Student: A leucine lies exposed beside the edge of a sheet in our target, the beta sliding clamp from Gammaproteobacteria. How does an 86-residue minibinder meet that surface?

The target sequence is MMKFSISREALLRPLTLVAGVVERRQTLPVLSNVLIQVEGDQVSLTGTDLEVELIGRTVASQVDQAGAATVPARKLMDICKSLPDQSDIQLAVEEGRAVLRSGRSRFTLSTLPVAEFPNIEDADGS

The starting binder is QFDFILFGVIGRTIYFRIGDIDYTFRWAPNPNRPVKRLRLAVDPKRRLTIILNYRPSGFVSLILIRYDDRGRVLVFEIPLTDKDQQ

Computed backbone of the complex, before any changes:
Amino acid sequence: MMKFSISREALLRPLTLVAGVVERRQTLPVLSNVLIQVEGDQVSLTGTDLEVELIGRTVASQVDQAGAATVPARKLMDICKSLPDQSDIQLAVEEGRAVLRSGRSRFTLSTLPVAEFPNIEDADGS
Amino acid sequence: QFDFILFGVIGRTIYFRIGDIDYTFRWAPNPNRPVKRLRLAVDPKRRLTIILNYRPSGFVSLILIRYDDRGRVLVFEIPLTDKDQQ
Repeated sequence: MMKFSISREALLRPLTLVAGVVERRQTLPVLSNVLIQVEGDQVSLTGTDLEVELIGRTVASQVDQAGAATVPARKLMDICKSLPDQSDIQLAVEEGRAVLRSGRSRFTLSTLPVAEFPNIEDADGS
Repeated sequence: QFDFILFGVIGRTIYFRIGDIDYTFRWAPNPNRPVKRLRLAVDPKRRLTIILNYRPSGFVSLILIRYDDRGRVLVFEIPLTDKDQQ
């Protein structure tokens, strides 16, 4: 179960760009989500619309448990924007949901299985 | 204030950095999709907007939009893929 801490700006900057790939009106619910992957201290954010994929790589301030999850891109971005500048964010993922904590604030986000998140594998021609 | 750095293009993958965050953009051509544009960066001080332009053919370019003090728009397009894909 993924759990890490990151500054608001370190998350929001790549999230804002990656969310731009994600369209609000998706026929597949997982395409409205951003994929979050944590390895070492690196946090990767991925958005896709099956045609294009954008990955942003940033750094966690603390990683309690590596892992991956998908969360609603617009809701995560709206939550982060509501927080004070330079806030520290803790994101913890359990079955079916993610809990975001910052200061005295607590938010819950739905999750969808990482396996449902599509991969654009072809088109890397040589 | 930001720095935009294009590291390169390998196949259908574009590697770049904005500020201190590294990005990878990939695409799979789909002729049934509309042209897409992704605004990568806006620098108000330089009156500069950087757009990643993606066409259904798989053609990708950077579009740089600047405007002068009179509001005239200067548009410059930098192809990132082969012309045969236009």

Tutor: That leucine is target L54. The binder's third strand pairs with the target's edge strand, hydrogen bonding backbone to backbone with E51, E53, I55 and R57, while its side chains reach toward L54, V52 and a neighboring helix. All the structures and effects we discuss come from computation, not experiment.

Student: What does A41P do in the binder's fourth strand?

Tutor: It is predicted to improve binding. The alanine has no lasting contact, whereas proline rests against T16 on the target helix. That added packing may outweigh the loss of binder R26's hydrogen bond to target N119. This variant becomes the parent, the design we build on and compare against.

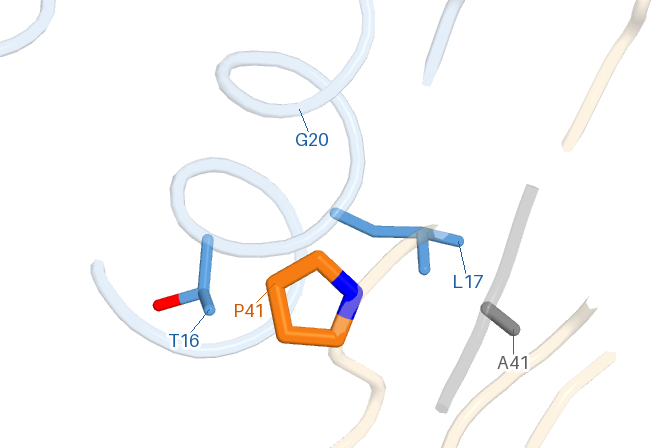
A41P near target T16, L17 and G20, with the old side chain gray, the new one orange and target residues blue. Here and below, any dashes link polar atoms that lie close in one sampled model; the text follows the consensus of the predictions, so the two can differ.

Student: And I21V/F25R, both in the pairing strand?

Tutor: That variant is a much poorer predicted binder. I21 touches target R13, P14 and T58; the smaller valine keeps P14 and picks up G56. Arginine still lies against target V52 and L54, as F25 does, but brings a charge onto nonpolar side chains. Either mutation could be responsible.

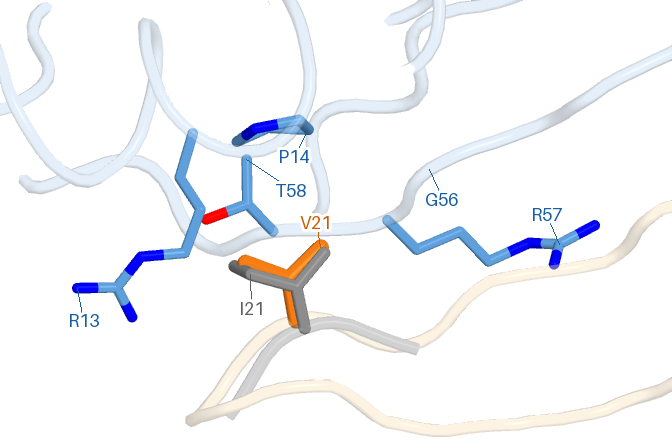
I21V beside target R13, P14, G56, R57 and T58.

Student: What about R26K, further along that strand?

Tutor: Predicted binding is essentially unchanged. Arginine packs against target E53 and E121 and forms salt bridges with both. Lysine keeps only the E121 bridge and the backbone bond to E53, which may be enough. The parent retains arginine.

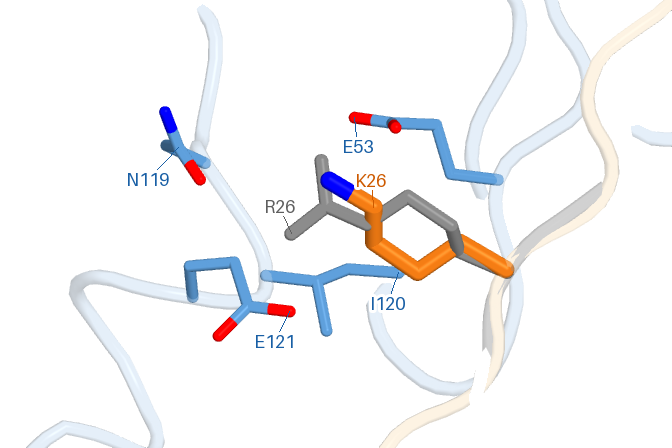
R26K with target E53, N119, I120 and E121.

Student: How does L52K fare in the fifth strand?

Tutor: It is predicted to impair binding. Binder L52 only grazes target V52, and lysine makes no stable contact, although binder I18 gains a backbone hydrogen bond to target R13. Perhaps the leucine supports the binder's own nonpolar packing. We keep it.

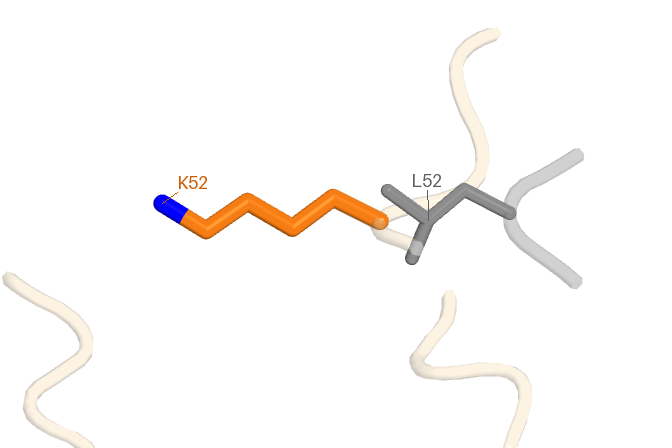
L52K, with no target residue near enough to draw.

Student: What happens with P29A/V73T?

Tutor: This is a better predicted binder, and both mutations carry forward. Loop residue P29 touches target D124, a contact alanine gives up, and binder R33 stops packing against target E51. Position 73, in the seventh strand, has no steady contact with either side chain. These contacts don't explain the gain, and neither mutation can be credited alone.

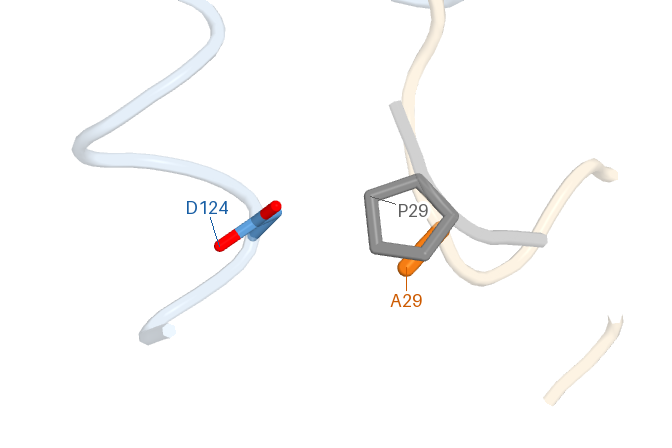
P29A beside target D124.

Student: Back in the pairing strand, what of W27F?

Tutor: The prediction is that it greatly impairs binding. Both rings merely brush target E51 and V52, but the binder shifts position. Its F16 leaves target L54, T24 stops packing against I55, and K36 loses its salt bridge to D49. The cost seems to come from that shift in this variant. Tryptophan stays.

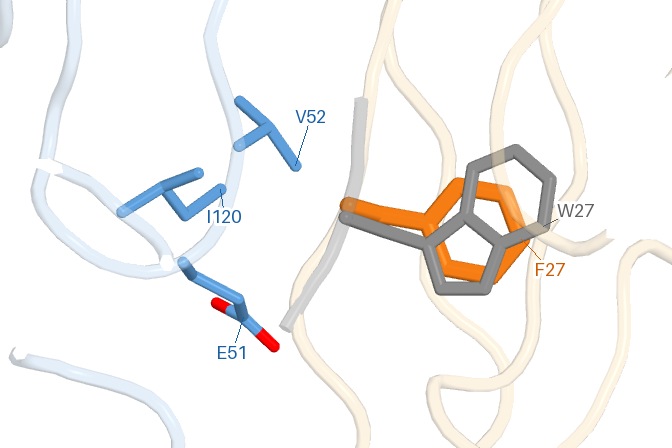
W27F near target E51, V52 and I120.

Student: And F25L?

Tutor: It gives a poorer predicted binder. Phenylalanine spans target V52 and L54, while leucine reaches only L54. Binder F16 and L38 gain packing, and T24 and A28 lose some. Leucine is suitably nonpolar but probably covers this patch less well, so the parent stands.

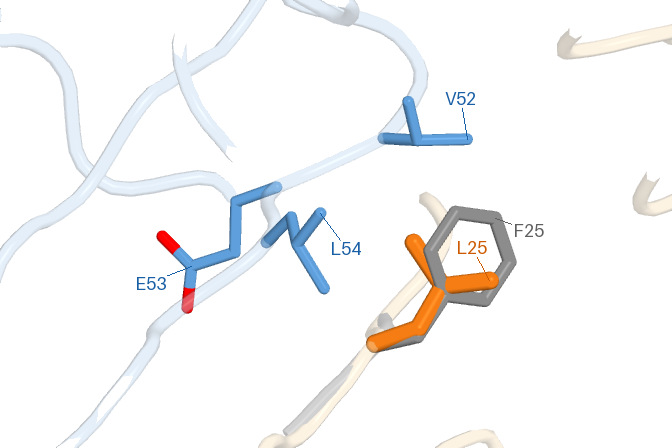
F25L against target V52, E53 and L54.

Student: What does D22Y/R33K do?

Tutor: Predicted binding is severely impaired. In the parent, strand residue D22 bonds through its backbone to target R57, and loop residue R33 forms a salt bridge with E51. The variant has no reliable placement on the target, so its contacts can't be read. Altering charged residues at both ends of the pairing may matter, but their effects are inseparable.

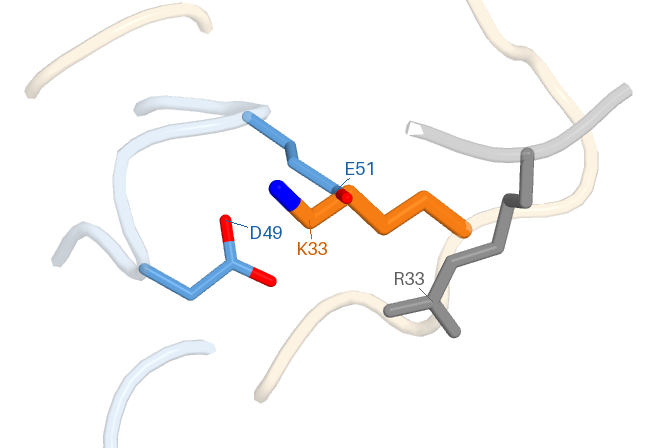
R33K near target D49 and E51, with the variant overlaid on the parent's pose.

Student: How about Y23E/F25M?

Tutor: It is a far poorer predicted binder. Y23 lies across target P14, L17, L54 and G56, with F25 alongside on V52 and L54. With both rings replaced, no convincing arrangement emerges. Glutamate seems ill suited to that nonpolar surface, though methionine may share the blame.

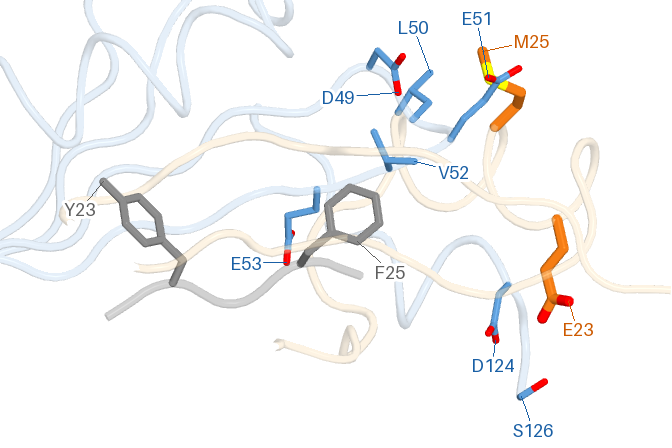
Y23E/F25M overlaid on the parent's pose, with target residues including E51, V52 and E53.

Student: And F25Q by itself?

Tutor: That is predicted to impair binding heavily. Glutamine touches target V52 and L54 just as phenylalanine does, but a polar amide is probably a bad cover for them. Binder L40 and L48 also lose packing on the target helix. Touching the same residues need not mean suiting them.

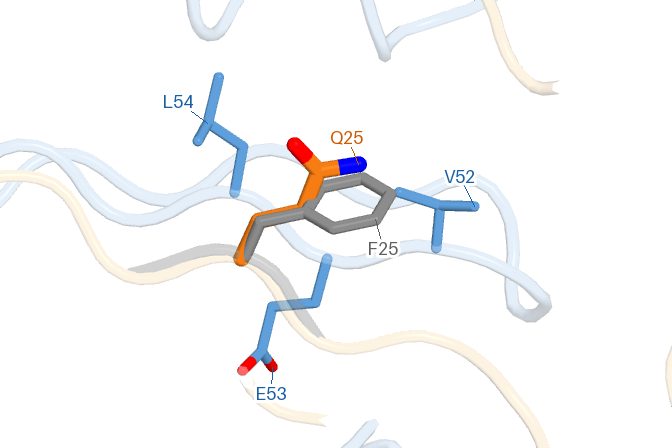
F25Q against target V52, E53 and L54.

Student: What comes of A28V/L38E?

Tutor: A much poorer predicted binder. A28 ends the pairing strand, packing against target E51 and bonding to its backbone, while L38 in the fourth strand lightly touches V21 and V52. The variant can't be placed with confidence. Valine might crowd the strand's end, or glutamate might be unwelcome near those target valines. The parent keeps A28 and L38.

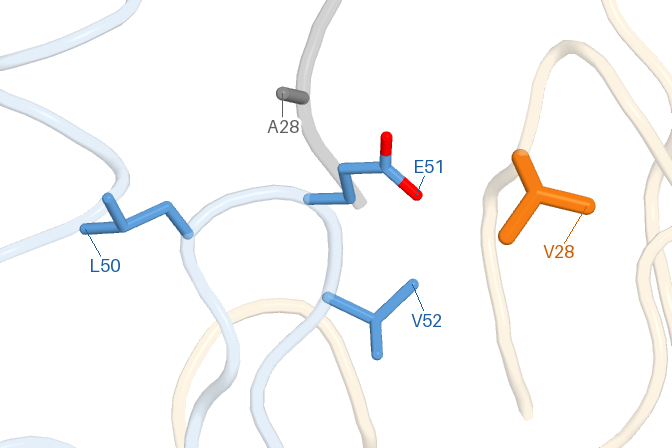
A28V near target L50, E51 and V52, overlaid on the parent's pose.

Student: What about L64E in the sixth strand?

Tutor: This mutation is predicted to improve binding, and it joins the parent. Neither side chain has a steady contact with the target. Elsewhere, binder F16 gains packing on target L17, and L38 on V21 and V52, while T24 stops packing on I55 and P41 leaves T16. The benefit appears indirect, perhaps a resettling against the nonpolar surface.

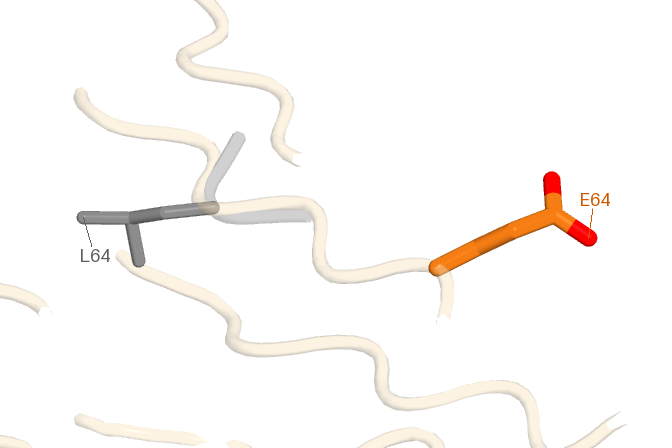
L64E, with no target residue within drawing range.

Student: And L48E, in the fifth strand?

Tutor: Binding is predicted to be greatly impaired. L48 packs against target L17, and glutamate abandons that contact. Binder P41 and P44 now touch target T16, but K36 and L38 lose packing, and binder K45 comes near target R8, a like charge. Losing the leucine pairing plausibly unsettles this side of the interface, so L48 stays.

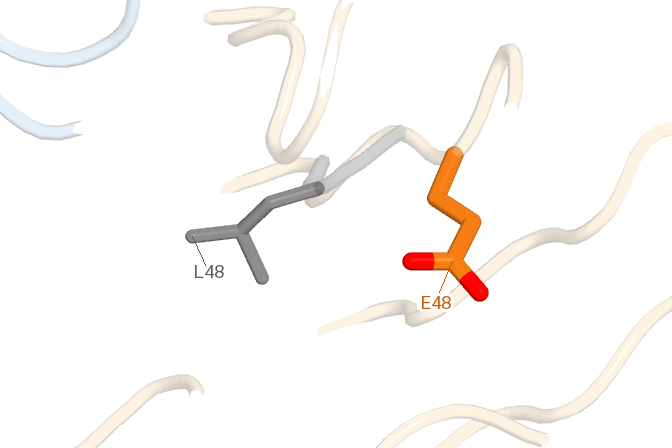
L48E, shown without target residues because none is close enough.

Student: What does W27F/P44E do?

Tutor: It leaves predicted binding about level, and the parent is retained. Either ring at 27 skims target E51, V52 and I120, loop position 44 makes no lasting contact before or after, and binder L38 loses target V21. W27F now comes without its earlier penalty. P44E or the L64E background could account for that, so we can't call tryptophan essential.

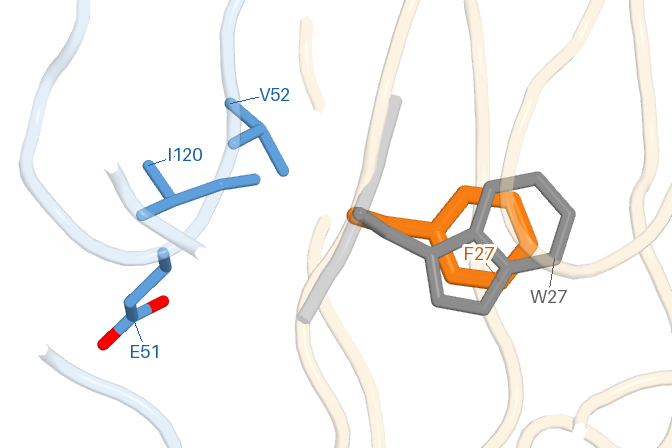
W27F beside target E51, V52 and I120.

Student: And A29P, restoring the loop's proline?

Tutor: There is no appreciable change in predicted binding, so alanine remains. It faintly touches target E121 and A123, while proline has no steady contact. Binder A28 gains target I120, and L38 loses V21. In this parent the position seems to accept either residue.

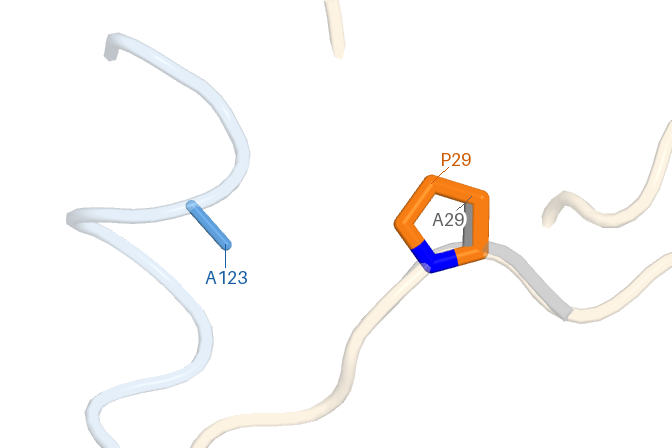
A29P near target A123.

Student: What happens with L52E?

Tutor: The result is a far poorer predicted binder. Glutamate loses the leucine's slight contact with target V52, and binder F16, L38 and L40 lose packing on L17, V52 and G20, respectively. Since both charges fare badly here, L52 may help hold the binder's nonpolar face together.

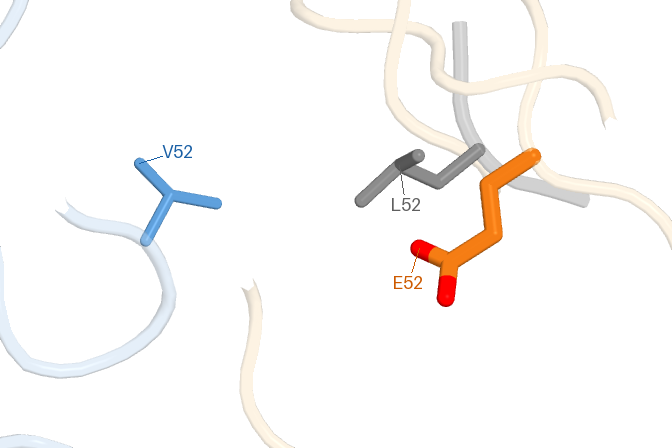
L52E near target V52.

Student: Which design comes out best overall?

Tutor: The one carrying P29A/A41P/L64E/V73T. It is a far better predicted binder than the start, with a confidently modelled interface.

Its sequence is QFDFILFGVIGRTIYFRIGDIDYTFRWAANPNRPVKRLRLPVDPKRRLTIILNYRPSGFVSLIEIRYDDRGRTLVFEIPLTDKDQQ

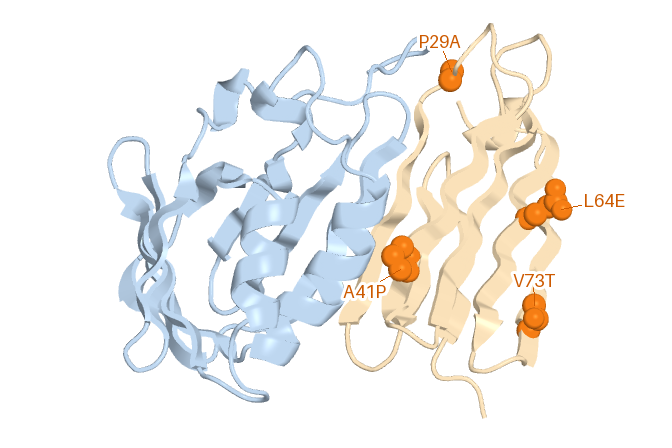
The final complex, with the target pale blue, the binder pale orange and side chains differing from the start as orange spheres.

Student: So what does this target want from a binder?

Tutor: The predictions favor a strand that pairs with the target's edge through binder D22, T24, R26 and A28, with nonpolar side chains covering the adjacent surface. Phenylalanine at 25 suits target V52 and L54 better than leucine or glutamine. Y23 bridges L54 and the helix, I21 covers P14, and F16, L38, L40 and L48 fill in around L17 and V21, though of these only L48 is tested alone.

Around the rim, the modelled charges are complementary: binder D20 meets target R13, R12 meets D122, R26 meets E53, and R33 and K36 meet E51, with K36 also reaching D49. Lysine can serve at 26.

The predictions favor keeping leucine at binder 48 and 52, and avoiding charge at those positions or a smaller or polar side chain at 25, where the binder covers the target's exposed leucine.